# Refining a minibinder against a DjlA N-terminal domain protein

The target, a co-chaperone DjlA N-terminal domain-containing protein from a Rhodospirillaceae bacterium: MIGRLKEFINGSIAEEAAEKFDEHTIAAAALLVEVATVDDDFSAMERKSILNLIRKKLVNDPSLSEELIACAEAEVSGTVQLFGFTTAITSGFSYQERVDLMQALWEVVLVDGKVNPYEDQLLRRIGGLIHVSDHDRGVARKLAQGG

The starting binder, 90 residues long: GMTLEEFLREIEGWSEKRKRKLLGYVMHAAEYNPKMEGFTEETLKKISELEDKGKIKEAFEYAYNFLVERYDVDDVEDVFEKALEEYLNQ

Predicted starting complex, target first:
Amino acid sequence: MIGRLKEFINGSIAEEAAEKFDEHTIAAAALLVEVATVDDDFSAMERKSILNLIRKKLVNDPSLSEELIACAEAEVSGTVQLFGFTTAITSGFSYQERVDLMQALWEVVLVDGKVNPYEDQLLRRIGGLIHVSDHDRGVARKLAQGG
Amino acid sequence: GMTLEEFLREIEGWSEKRKRKLLGYVMHAAEYNPKMEGFTEETLKKISELEDKGKIKEAFEYAYNFLVERYDVDDVEDVFEKALEEYLNQ
């Protein structure tokens, strides 16, 4: 019963999100959540950082940011979809939007200042899968570090 | 160092999430090893496809096979062993 209720609630969130957000928007938010939850669930600082990035880059209406992050959280907890998410991103975002996403991903990973080998490799793999050049990935990382 | 068979045996009982994190450590170790040039974009794509399908053992095998085709097996075994040690000591 409890497991069925959780599944039903998650399915309901996914249906609402599909009505409001493009697949590539959900995928971008899911990647932000994925990199933030590598070690543990969200810190409040990480969640705030992702909400700010969502408001700036992924939605026009700030009131939708909480719905999008909730959908992203459900996507990440349900299955592992790195290749699926990156495919949706390349299909839906311009090159510059993908560069901007790389910067946003680095901002999330760098919130607590230290990058572990898994996070570093994950972002390298994402950059390759969404076809952002090595140069622009390096620039995006530098900008996320403040310079 | 540790053979691939020994490595896979050590992690057999791990959760899928732990295995995915360790795979990232292994790939990172190869990418930053001064004797190695890392993975091609095509190899990264294949590894990610295997992971999405839940085929994490096969992802390790694919990464290993890519490396031993290009580098000394002792160096590849060292990469895997040191990545495991680093993960366990984090």

The site on the target combines an acidic loop (V38, D39, D40), a largely hydrophobic patch (V80 to G84), and a mostly helical stretch from P117 to H131 that includes R124 and R125. The binder faces it with helices 2 and 3.

All structures and binding outcomes here are computed predictions, and none comes from an experiment. Each candidate is built from the running best and compared with it. Mutations always refer to the binder.

## 1. K17M, K21L, Y25F and E51Q

On helix 2, K17 grazes target T37 and V38, K21 hydrogen-bonds to the V38 backbone and rests against V38 and Y118, and Y25 lies against P117 and Y118. On helix 3, E51 forms a salt bridge with target R125.

Compared with the running best, this set is predicted to reduce affinity greatly, and it is dropped. No reliable bound arrangement emerges. Removing several polar groups at once may be the cause, but no single mutation can be blamed.

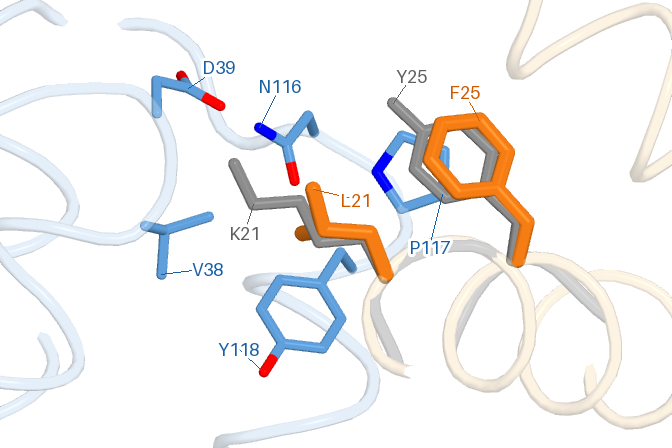
K21L and Y25F overlaid on the earlier pose near target V38, P117 and Y118, with old side chains gray, new ones orange and target residues blue. These views use one predicted model apiece and draw its polar contacts as dashes; the text counts only contacts that most of the models share.

## 2. R20Y

R20, on helix 2, leans against target V80.

For the R20Y variant, binding probably persists unchanged, so arginine stays. Tyrosine also touches V80, suggesting that its ring and arginine's aliphatic stem serve about equally well.

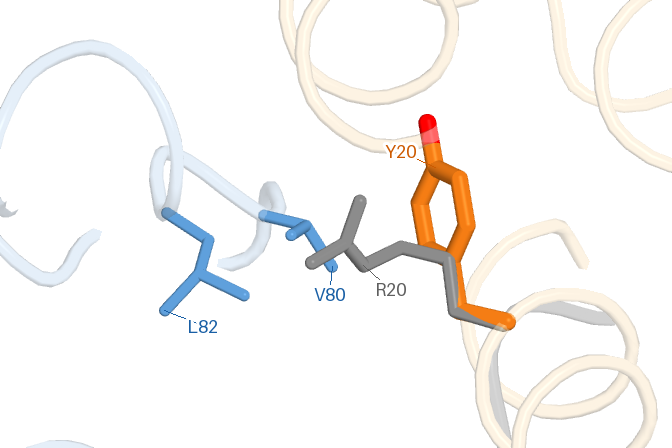
R20Y beside target V80 and L82.

## 3. H28R

H28, on helix 2, nestles against target P117, D120 and Q121 and hydrogen-bonds to D120.

H28R on the target: probable large impairment, and histidine is kept. Arginine retains the same neighbors and forms a salt bridge with D120, while binder K17 gains contact with target D40. These contacts do not explain the loss, though the compact ring may simply fit better.

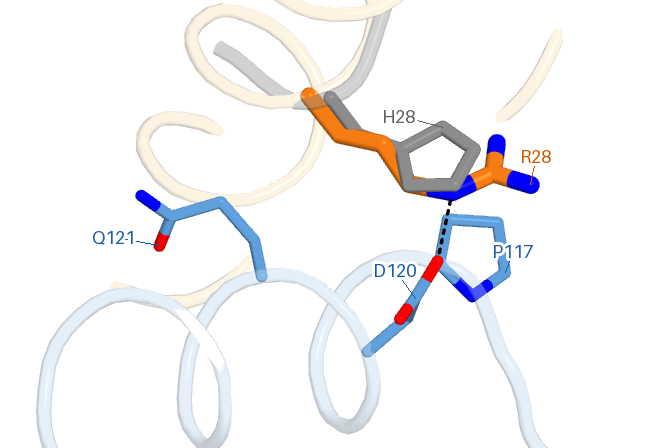
H28R among target P117, D120 and Q121.

## 4. G24A

G24, on helix 2, only brushes target P117, Y118 and Q121.

Following G24A, the modelled complex shows essentially unchanged binding, and glycine remains. The added methyl group meets Y118, apparently too small a contact to matter.

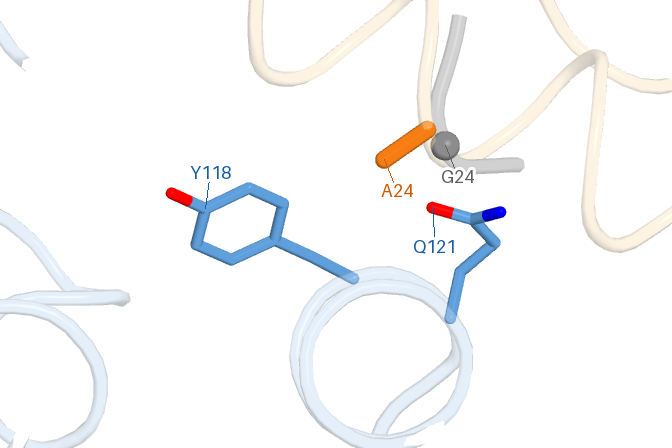
G24A near target Y118 and Q121.

## 5. E31V, E41S, I47K and E49A

E31, on helix 2, hydrogen-bonds to target Q121 and forms a salt bridge with R124. On helix 3, E41 hydrogen-bonds to target H131, I47 skims R125, and E49 rests against F83.

These mutations are predicted to reduce affinity sharply and are discarded. The candidate finds no dependable docking position. Removing acids and adding a lysine plausibly suits this arginine-bearing surface poorly, though the individual effects are unknown.

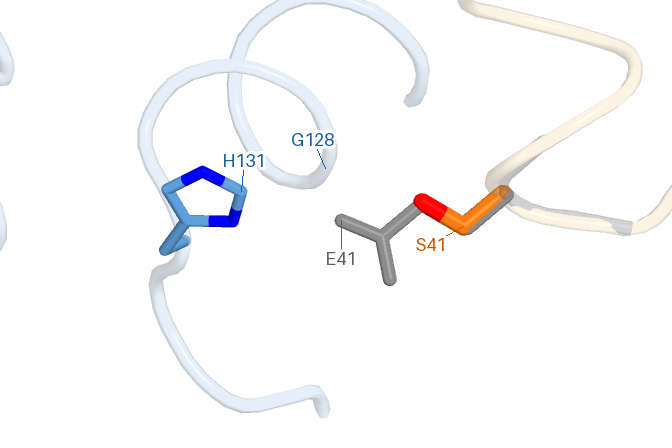
E41S overlaid on the earlier pose near target G128 and H131.

## 6. K21N

K21 reaches from helix 2 to the backbone of target V38, touching that residue and Y118.

For the K21N variant, binding probably deteriorates, so lysine stays. Asparagine keeps only the Y118 contact, and binder E31 loses its hydrogen bond to target Q121. The shorter side chain seems unable to reach the loop.

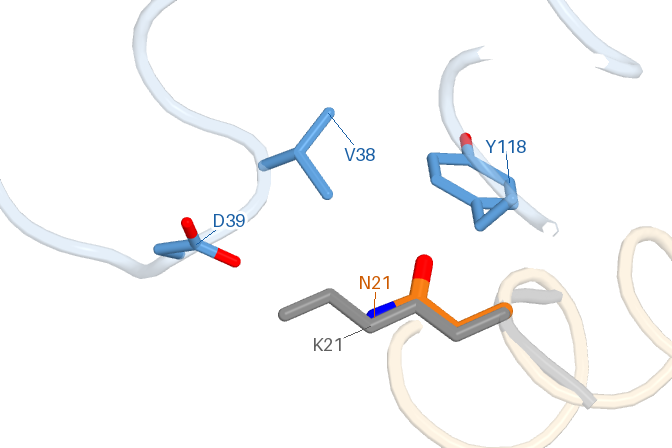
K21N near target V38, D39 and Y118.

## 7. K21Y, L44I, K45D and S48D

K21 contacts target V38 and Y118. On helix 3, L44 lies against target R125, K45 against F83 and L129, and S48 hydrogen-bonds to R125.

This combination on the target: probable severe impairment, and it is set aside. The prediction yields no trustworthy complex. Losing K21 fits the previous result, and aspartates may be unwelcome beside the hydrophobic patch, but neither effect is isolated.

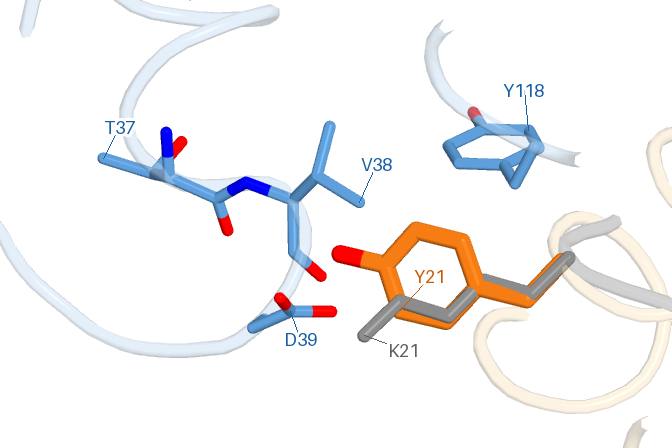
K21Y overlaid on the earlier pose near target V38, D39 and Y118.

## 8. E86Q

E86, on helix 5, makes only glancing contact with target P117.

Following E86Q, the complex is expected to bind about as before, so glutamate remains. Glutamine stays just as peripheral, suggesting that the charge here matters little.

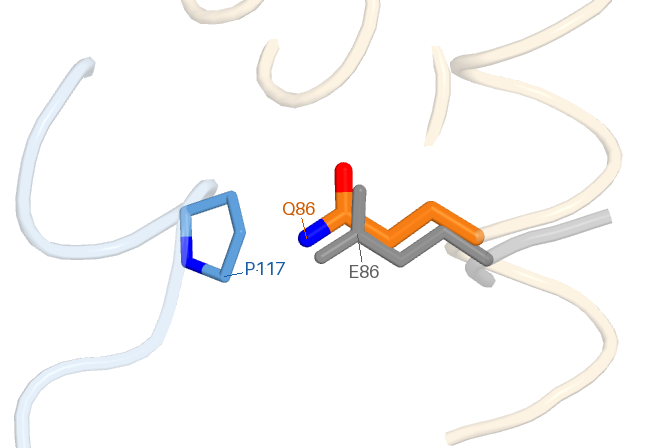
E86Q near target P117.

## 9. D52M

D52, on helix 3, touches target Q81 and F83 and hydrogen-bonds to the backbone of L82, F83 and G84.

D52M is predicted to reduce affinity substantially and is not kept. Methionine touches only F83. Binder K45 and E49 lose contact with that ring, and H28 loses contact with target Q121. Aspartate probably anchors the helix by accepting hydrogen bonds from backbone NH groups, which methionine cannot do well.

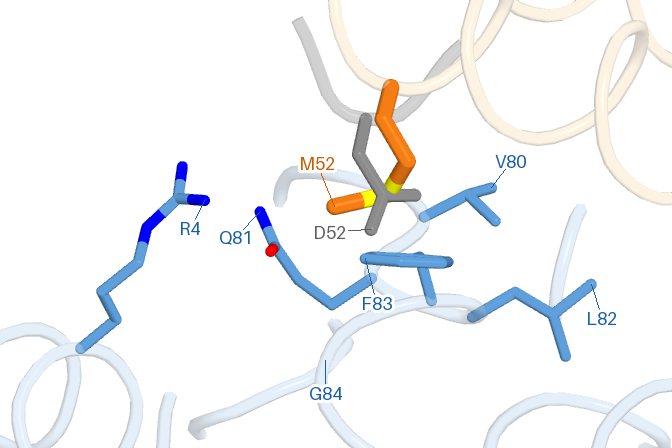
D52M beside target Q81, L82, F83 and G84.

## 10. F7V

F7, on helix 1, has no persistent contact with the target.

For the F7V variant, binding probably improves, and it becomes the running best. Valine also stays clear of the target, so contacts do not explain the gain. An indirect effect on how the binder's helices settle is possible.

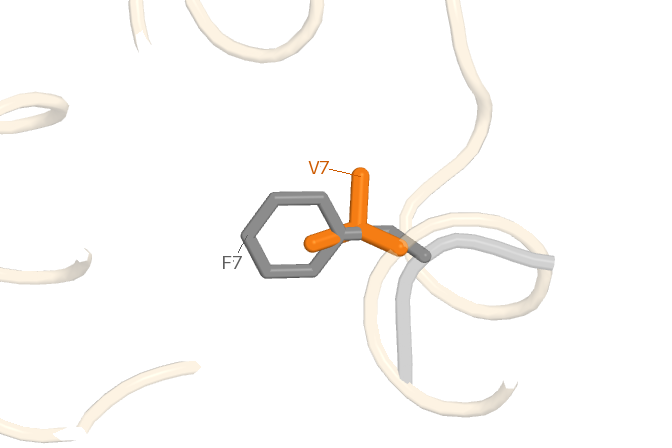
F7V, with no target residue close enough to be drawn.

## 11. L44Y

L44, on helix 3, rests against target R125.

L44Y on the target: probable improvement, carried forward alongside F7V. Tyrosine spreads across R124, R125 and L129. Elsewhere, binder K17 gains a salt bridge with target D40, while binder M27 loses contact with R125. The broad ring likely covers the arginine stems and neighboring leucine better than the smaller side chain did.

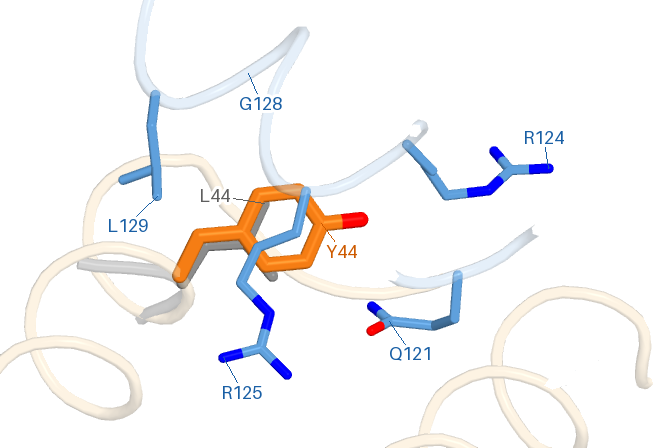
L44Y beside target R124, R125 and L129.

## 12. E41V, Y44Q, I47V and E49Y

All these positions lie on helix 3. E41 touches target G128 and hydrogen-bonds to H131, Y44 covers R124, R125 and L129, I47 grazes R125, and E49 meets F83.

Following these mutations, the complex shows weaker predicted binding, so the running best stands. V41 keeps G128 but loses the H131 bond, and Q44 touches only R125. V47 and Y49 keep their predecessors' contacts, while binder K17 loses a hydrogen bond to the target T37 backbone. The losses at 41 and 44 are plausible causes, but cannot be separated.

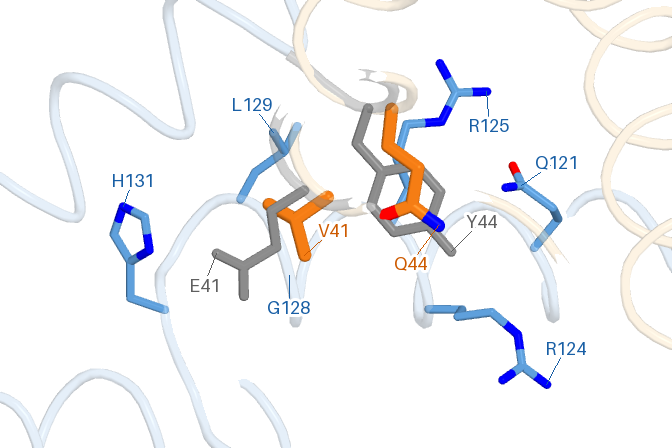
Y44Q and E41V near target R124, R125, G128, L129 and H131.

## 13. G24A

In the current binder, G24 on helix 2 lightly brushes target Y118 and Q121.

G24A, compared with the running best, is predicted to preserve affinity and is not adopted. Alanine again meets Y118, so the position appears to tolerate a methyl group without benefiting.

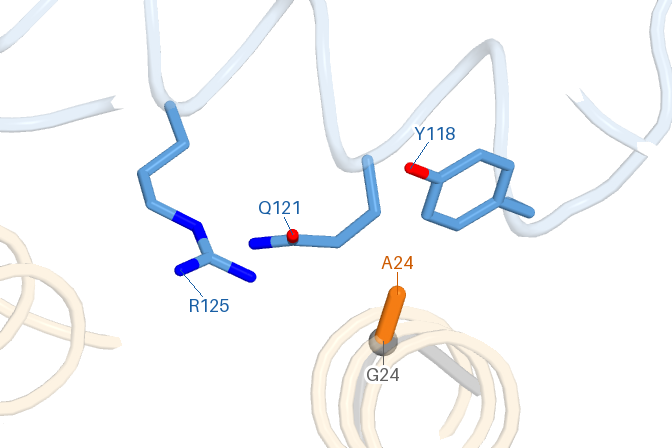
G24A near target Y118, Q121 and R125.

## 14. E31Y

E31, on helix 2, bridges target Q121 and R124 through a hydrogen bond and a salt bridge.

For the E31Y variant, binding probably deteriorates, and glutamate stays. Tyrosine touches and hydrogen-bonds to R124, but gives up the charge pairing and the Q121 bond. Binder E41 also loses its bond to target H131, and Y44 its contact with L129. A neutral, bulky ring seems a poor substitute for the bridging acid.

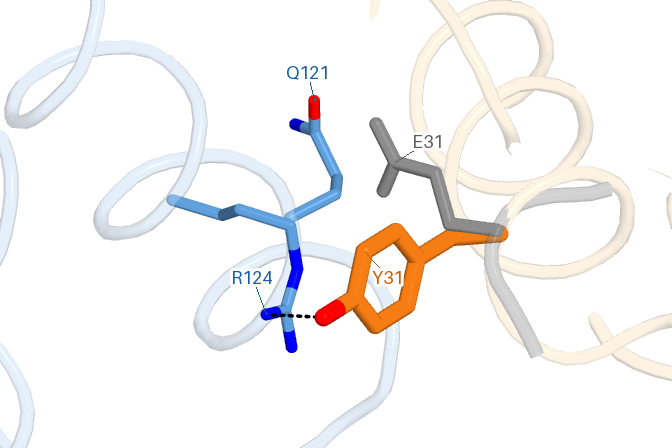
E31Y beside target Q121 and R124.

## 15. E37G, S48T, E49I and N65D

Binder E37, in a loop, and N65, on helix 4, have no lasting target contacts. On helix 3, S48 hydrogen-bonds to target R125, and both S48 and E49 touch F83.

This set on the target: probable improvement, and the whole set joins the running best. T48 keeps the R125 bond and F83 contact while reaching L82 and L129, and I49 lies against F83. G37 and D65 remain away from the target. Binder D52 loses its close packing with F83 and its bond to the G84 backbone. Better nonpolar coverage of the patch may explain the gain, though no mutation can be credited alone.

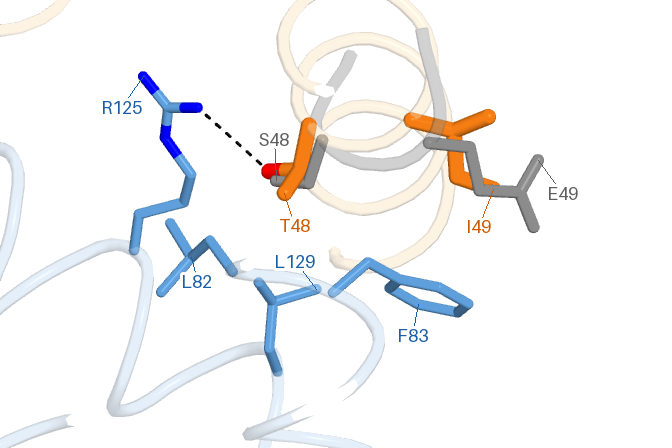
S48T and E49I near target L82, F83, R125 and L129.

## 16. E31D

E31 still links helix 2 to target Q121 and R124.

Following E31D, the modelled complex shows impaired binding, so glutamate is retained. Aspartate keeps the R124 salt bridge but loses the Q121 bond. Binder K21 also loses a salt bridge with target D39, and Y44 loses contact with L129. Charge alone seems insufficient: both aspartate and tyrosine miss Q121.

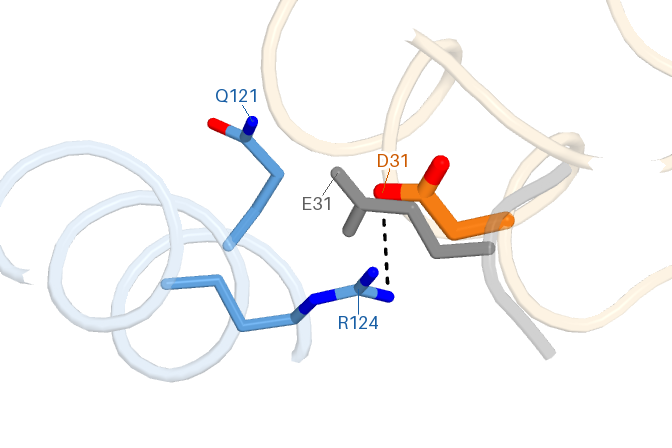
E31D beside target Q121 and R124.

## 17. E86R

E86, on helix 5, sits at the fringe of target P117.

E86R is predicted to preserve affinity and is not carried forward. Arginine makes firmer contact with P117, but this edge position appears indifferent to acidic, neutral or basic side chains.

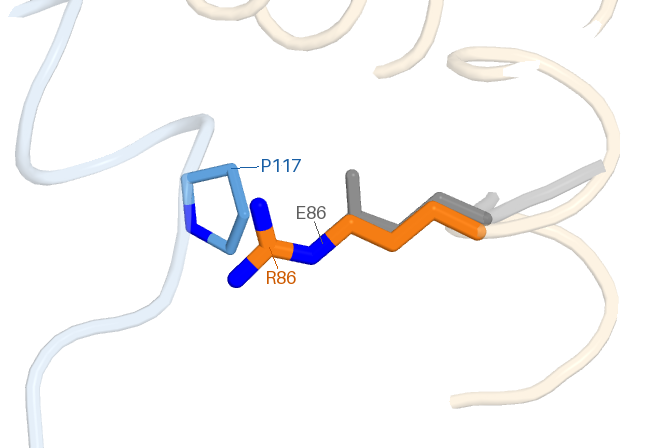
E86R near target P117.

## The resulting design

The overall best is candidate 15, carrying F7V, E37G, L44Y, S48T, E49I and N65D. It is predicted to bind far better than the starting design, with a confidently modelled interface.

Its sequence: GMTLEEVLREIEGWSEKRKRKLLGYVMHAAEYNPKMGGFTEETYKKITILEDKGKIKEAFEYAYDFLVERYDVDDVEDVFEKALEEYLNQ

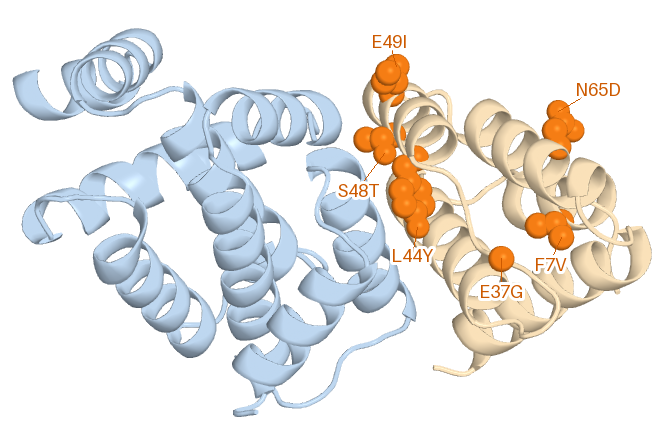
The final complex, with the target pale blue, the binder pale orange and side chains that differ from the start as orange spheres.

## What this target wants from a binder

On binder helix 2, the predictions favor a long, basic side chain at 21, reaching target V38 and D39, with K17 pairing with D40 nearby. They favor histidine at 28 against D120, and glutamate at 31 to span Q121 and R124.

On helix 3, they favor an aromatic ring at 44 over target R125 and L129, and aspartate at 52 to hold the backbone of L82 and F83. Threonine at 48 and isoleucine at 49 appear to suit the hydrophobic patch, though they were tested only within a group. Binder Y25, Y32, E41 and E51 also contribute contacts, but were never varied alone.

Positions 20, 24 and 86 tolerate the substitutions tried without predicted gain, while valine at 7 is favored despite lying outside the interface. The predictions argue against asparagine at 21, arginine at 28, tyrosine or aspartate at 31, methionine at 52, and replacing several polar contacts at once.